# A minibinder against a periplasmic divalent cation tolerance protein

The target, a periplasmic divalent cation tolerance protein from Burkholderiales: MLRDDDVVLVISNAPDMLLAKRMAHVLVEDGLAACVNLGAPVLSVYRWKGEVEGADEIPLWIKTTYARHQAVVQTLAQLHPYEVPEIIVLPVIGGIASYLDWVREQSSGVDSQ

The starting design, a 92-residue minibinder: DKSKKIVVDVFYARKFKAGKYFYKFVLFLEYGGRWYPLVAKAKSKKELSEEEILEIAEEKAKELVKDVIGKDAPIEVNLKEYKEKGEEVEVQ

Structure prediction before any mutation:
Amino acid sequence: MLRDDDVVLVISNAPDMLLAKRMAHVLVEDGLAACVNLGAPVLSVYRWKGEVEGADEIPLWIKTTYARHQAVVQTLAQLHPYEVPEIIVLPVIGGIASYLDWVREQSSGVDSQ
Amino acid sequence: DKSKKIVVDVFYARKFKAGKYFYKFVLFLEYGGRWYPLVAKAKSKKELSEEEILEIAEEKAKELVKDVIGKDAPIEVNLKEYKEKGEEVEVQ
Repeated sequence: MLRDDDVVLVISNAPDMLLAKRMAHVLVEDGLAACVNLGAPVLSVYRWKGEVEGADEIPLWIKTTYARHQAVVQTLAQLHPYEVPEIIVLPVIGGIASYLDWVREQSSGVDSQ
Repeated sequence: DKSKKIVVDVFYARKFKAGKYFYKFVLFLEYGGRWYPLVAKAKSKKELSEEEILEIAEEKAKELVKDVIGKDAPIEVNLKEYKEKGEEVEVQ
């Protein structure tokens, strides 16, 4: 069971780097996430109408807290042009305490005052 | 400088469902070192032309600029369409 101040990782993909950058800036500037890592392009492989297809996408790795995770998911879904974007939430079970504390501090929304 | 236009990025996708076309626009404006978003949706019985899509994008970009900056200003729209992966496009 996760507590409000537990750190979580939200993973999503965007169709290109420009959109990914815009999403990342909004999330961090609004205090919803401490950090967003944007990855190198990946190939997403999936089945479509009986065929296996691929698409290039940009991964987003979003560090935030359990308290903020629903707002992060909702914001990503609103900012994503796809109707059903890939957005999943993973618990962070541990890490360097000073880094995890920093994530908690930066995801509080305090800067929005 | 009055010759400079405020750039607004506009990303959109279209979907055909239940006999209608649905469009989702996501707009972004940089001002004062921050990015501001706006989300807008439209639906139509007919597929919109490129000119009609641009007109909607420009209208919403002007709204975003006025909301964020507090006044009307000349704008330029950078418009980009995406197709959702695995989306059915059988009625084009």

The binder lays its β-strands against a helical surface of the target, where L18, L19, V26 and L79 offer hydrophobic contact beside the charged R22, E29 and D30. Next to this surface runs a target loop from H80 to E86. A binder loop reaches past it toward the target strands that carry Y46 and E57.

All structures and outcomes here are computed rather than measured, so every effect on binding is a prediction. Each candidate makes one edit to the working design, the best sequence so far, and is compared with it.

## The sheet against the target helices

The first candidate, V39L, is predicted to be harmless, though it brings no gain. In strand 3 of the binder, V39 rests against target Q78, whereas the longer leucine only grazes it. Elsewhere, binder F11 picks up contact with target R22, and binder K24 with target P81. Adding a carbon does not guarantee closer packing, since leucine also branches at a different point than valine. The working design keeps V39.

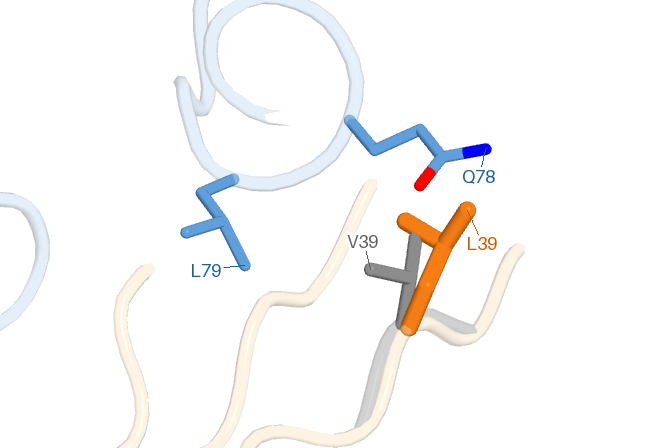
V39L near target Q78 and L79, with the old side chain in gray, the new one in orange and the target's residues in blue. Dashes in these pictures mark polar contacts in a single prediction; a bond that most other predictions lack is treated as absent in the text.

F28L is predicted to destabilize the complex severely. From strand 2, the binder's phenylalanine touches target L19, R22, V26 and L79, bridging two helices. With leucine, no reliable bound arrangement emerges, so there are no new contacts to interpret. Leucine is also hydrophobic, but it probably lacks the breadth to span this patch. F28 stays.

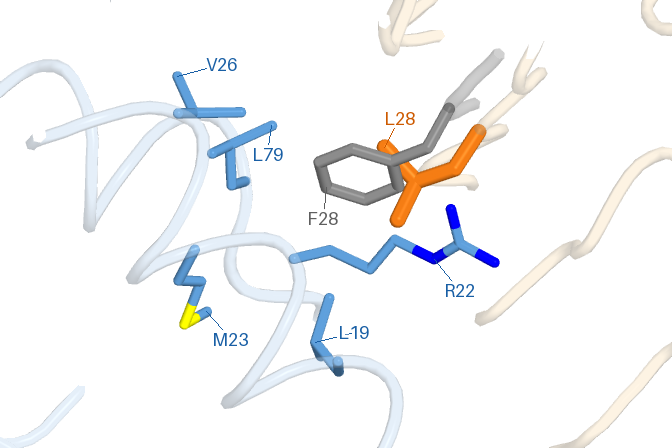
F28L among target L19, R22, M23, V26 and L79.

W35L is expected to hurt. The tryptophan in binder strand 3 lies against target R22, H25 and E29, and makes a backbone hydrogen bond to E29. Leucine keeps that bond and the contacts with R22 and H25, but packs against target V26 in place of E29. Two binder neighbors also lose contacts: R34 its hydrogen bond to the E29 backbone, and P37 its packing on target V26. A flat ring may suit the arginine and histidine here better than a branched aliphatic group does. The edit is dropped.

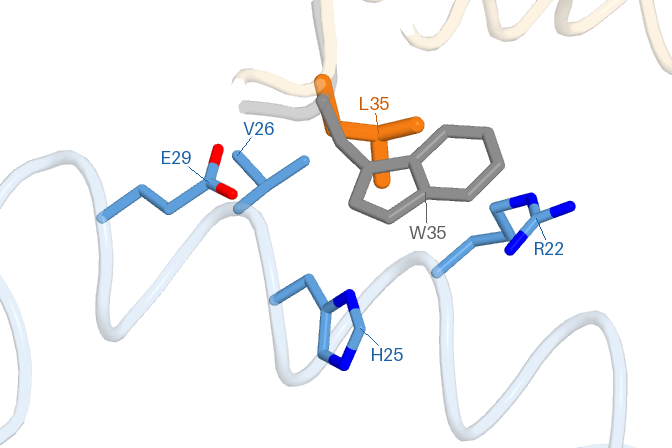
W35L beside target R22, H25, V26 and E29.

V26I, in binder strand 2, is predicted to be helpful. The valine touches target L79, and isoleucine holds that contact while reaching target P81 as well. Both residues are β-branched and well suited to a strand, so the extra carbon plausibly adds hydrophobic contact without disturbing the backbone. I26 enters the working design.

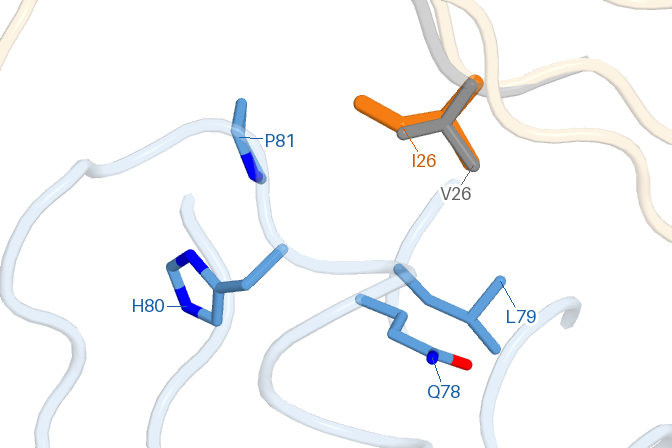
V26I facing target Q78, L79, H80 and P81.

## The loop and the neighboring strands

Y82V, in the binder loop, is predicted to stabilize the complex. The tyrosine packs against target P15, D16, L19 and P81 and forms a hydrogen bond with D16. Valine retains only the P81 contact, while binder K85 gains packing against target E57. The lost contacts do not explain an improvement. One possibility is that a smaller side chain lets the loop settle more comfortably. The working design now carries V26I/Y82V.

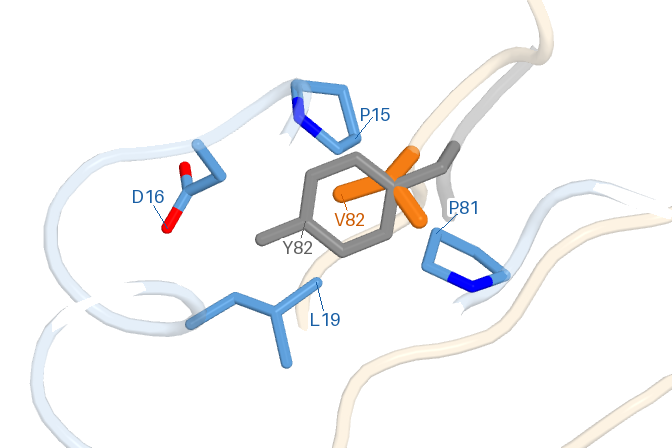
Y82V near target P15, D16, L19 and P81.

With E84Q, the predicted effect is neutral. Binder E84 leans on target Y82 and forms a hydrogen bond to the backbone of target E83. Glutamine, similar in size but uncharged, keeps the packing and loses the bond. Removing a negative charge near an acidic target residue might offset that loss, or the bond may simply contribute little. E84 is retained.

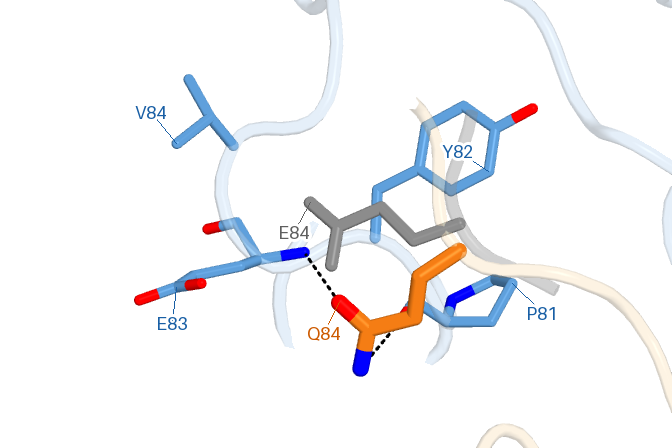
E84Q alongside target P81, Y82, E83 and V84.

F28T is expected to hurt badly. Of the phenylalanine's partners, the small, polar threonine reaches only target R22, leaving L19, V26 and L79 without this contact. Binder D9 now touches target L18, and binder E84 gains a hydrogen bond to the backbone of target V84, but these do not compensate. As with leucine, the likely problem is too little side chain to cover the hydrophobic patch, and the edit is set aside.

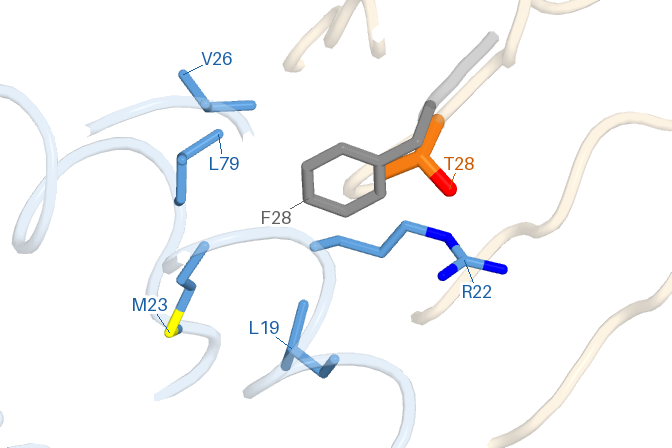
F28T with target L19, R22, M23, V26 and L79.

A13V is predicted to make no real difference. In the working design, this alanine in binder strand 1 just brushes target P81, and valine packs against it properly. Binder I26 and V82 already touch that proline, which may be why further contact adds so little. The working design stays with alanine.

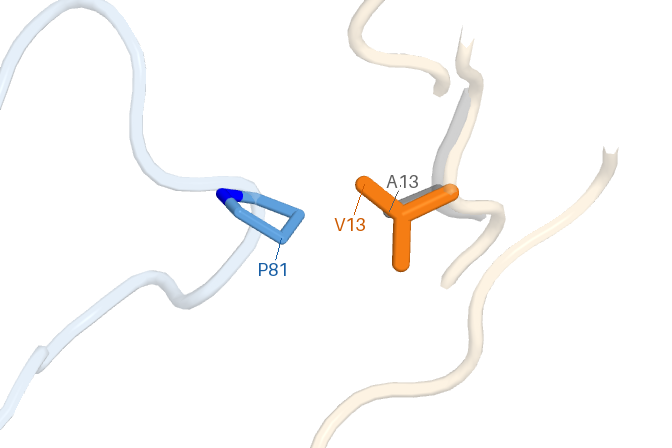
A13V next to target P81.

## The charged rim

The charge reversal E87R is predicted to be harmless. The glutamate in the binder loop makes only glancing contact with target W48, and arginine is just as loosely engaged with target Y46 and E53. No salt bridge to E53 appears, and binder K85 loses its packing against target E57. A residue this peripheral probably remains mostly in water, where either charge is comfortable. The edit is not kept.

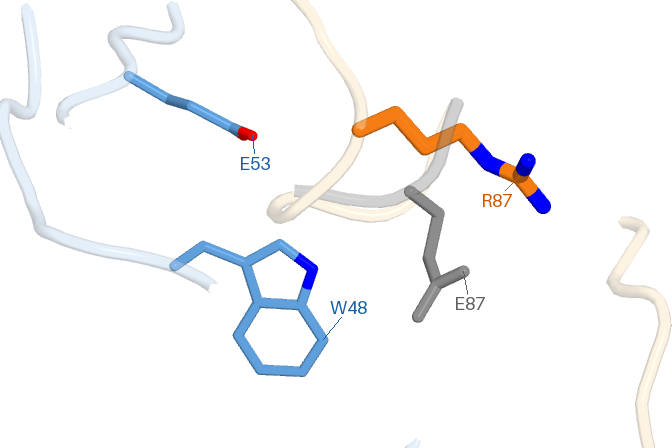
E87R near target W48 and E53.

K15N is expected neither to help nor to hurt. Lysine in binder strand 1 forms a salt bridge with target E83, while the shorter, neutral asparagine makes no lasting contact with the target. Binder K85 again loses its packing on target E57. Exposed salt bridges often contribute little because water competes for both charges, and that may be the case here. K15 remains.

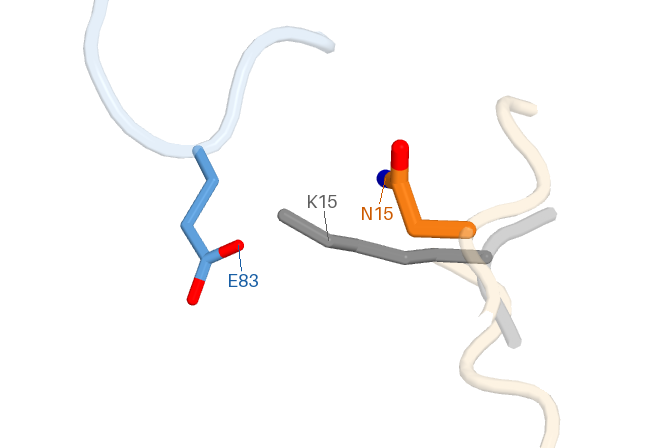
K15N opposite target E83.

## Strand 2 and the loop beside target Y46

For I26W, the prediction is strong destabilization. Binder I26 fits against target L79 and P81, but with tryptophan the binder has no dependable modelled position on the target. Taken with the gain from valine to isoleucine, this suggests a space that accepts one more carbon but cannot hold a rigid double ring. The working design keeps I26.

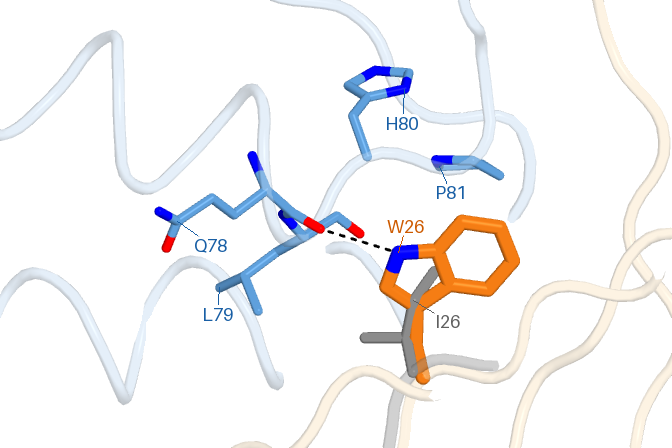
I26W facing target Q78, L79, H80 and P81.

K85W is predicted to leave the complex about as stable as before. The lysine in the binder loop lies along target Y46, A55, E57 and Y82 and forms a salt bridge with E57. Tryptophan keeps all of that packing except A55, and replaces the salt bridge with a hydrogen bond to E57. Binder E84 gains contact with target E83, while binder G86 loses its backbone hydrogen bond to target Y46. Positive charge thus seems dispensable when the side chain can still pack and offer a hydrogen bond. With no clear gain, lysine stays.

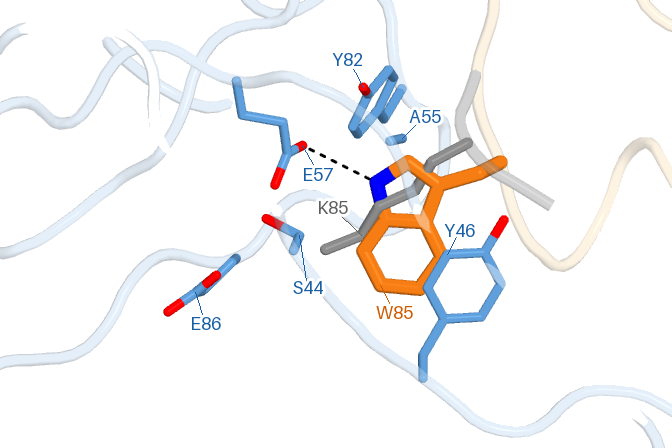
K85W among target S44, Y46, A55, E57, Y82 and E86.

F28W is predicted to be very harmful. Tryptophan touches target L19, R22, V26 and L79, as phenylalanine does, and adds M23. Binder F11, K83 and E84 also gain contacts, with target D16, Y82 and E83 respectively. However, binder R34 loses its hydrogen bond to the target E29 backbone, and binder P37 comes away from target V26, the same losses seen with W35L. The larger ring may wedge strand 3 away from the helix. Since smaller residues also fare poorly, position 28 appears to need a close match in size and shape, and F28 is kept.

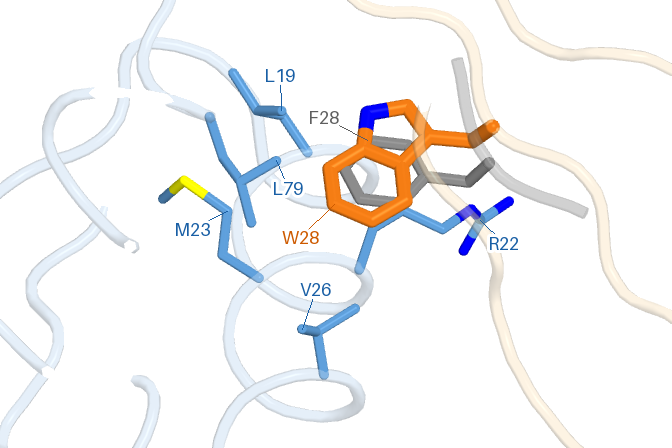
F28W against target L19, R22, M23, V26 and L79.

## Around target R22 and E57

W35H is predicted to be harmless. In the working design, binder W35 packs on target R22 and H25 and makes its backbone hydrogen bond to E29. Histidine preserves these contacts and adds packing and a further hydrogen bond with E29. Because histidine is tolerated and leucine is not, a flat ring with a hydrogen-bond donor may matter more here than bulk. The new contacts bring no clear advantage, so W35 remains.

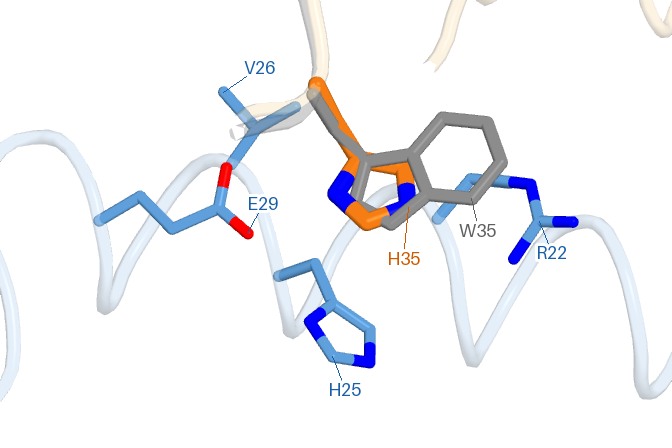
W35H beside target R22, H25, V26 and E29.

D9E has no appreciable predicted effect. Aspartate in binder strand 1 forms a salt bridge with target R22, and glutamate forms the same one. The flexible arginine can presumably meet a carboxylate at either length. The working design retains D9.

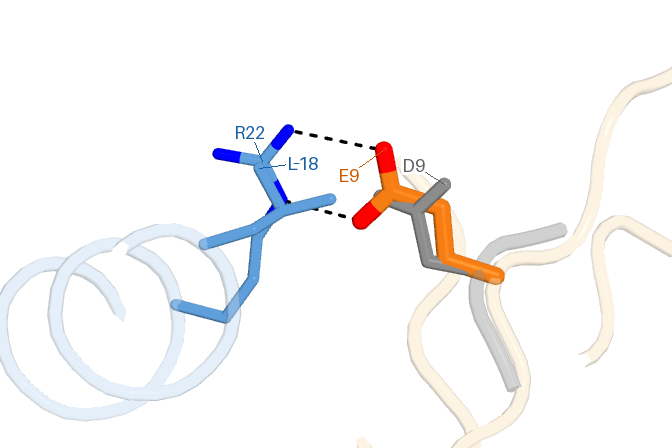
D9E near target L18 and R22.

K85R is expected to be neutral. Like lysine, arginine packs against target Y46, E57 and Y82 and forms a salt bridge with E57. It gives up contact with target A55 but adds a salt bridge to target E86 and a backbone hydrogen bond to Y46. These additions produce no clear benefit, perhaps because lysine, tryptophan and arginine all supply the same basic packing and a polar partner for E57. K85 stays.

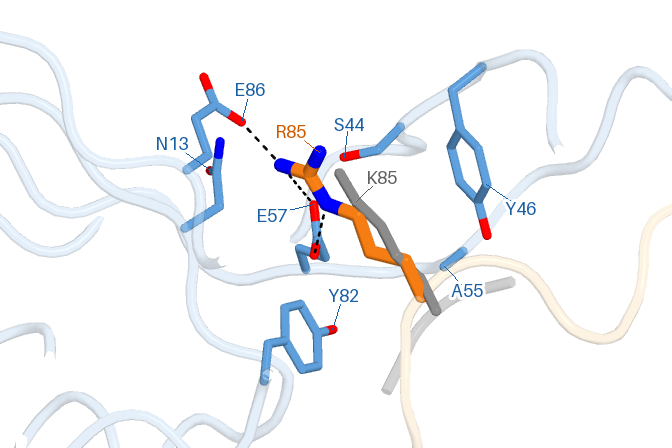
K85R with target Y46, A55, E57, Y82 and E86.

## What this target wants from a binder

The best design overall is the starting sequence with V26I/Y82V: DKSKKIVVDVFYARKFKAGKYFYKFILFLEYGGRWYPLVAKAKSKKELSEEEILEIAEEKAKELVKDVIGKDAPIEVNLKEVKEKGEEVEVQ

Its interface is modelled with confidence, and it is predicted to be a far better binder than the starting design.

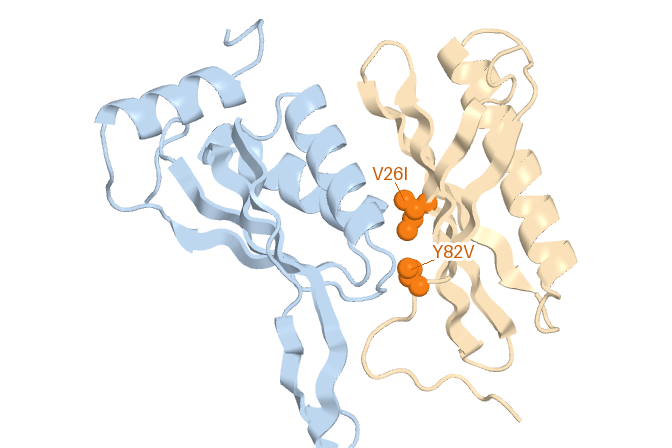
The whole final complex, with the target in pale blue, the binder in pale orange and the side chains that differ from the start as orange spheres.

The predictions favor a closely fitted hydrophobic center on binder strand 2. Position 28 wants phenylalanine across target L19, R22, V26 and L79, and position 26 prefers isoleucine against target L79 and P81. Binder position 35 does best with an aromatic ring, tryptophan or histidine, beside target R22 and H25. At binder position 82, a compact valine against target P81 is favored over tyrosine.

Around this center, binder F11 and P37 add hydrophobic packing, while K24, R34 and G86 supply hydrogen bonds involving the backbone, although none of these was edited. The rim is more permissive. Either acidic residue serves at binder position 9, and lysine, arginine or tryptophan can lie along target Y46 and E57 from position 85. The edits at binder positions 13, 15, 39, 84 and 87 change little.

The predictions argue against leucine, threonine or tryptophan at binder position 28, tryptophan at 26 and leucine at 35. They also caution against adding contacts for their own sake: on this target, a side chain that fits is favored over one that merely touches more.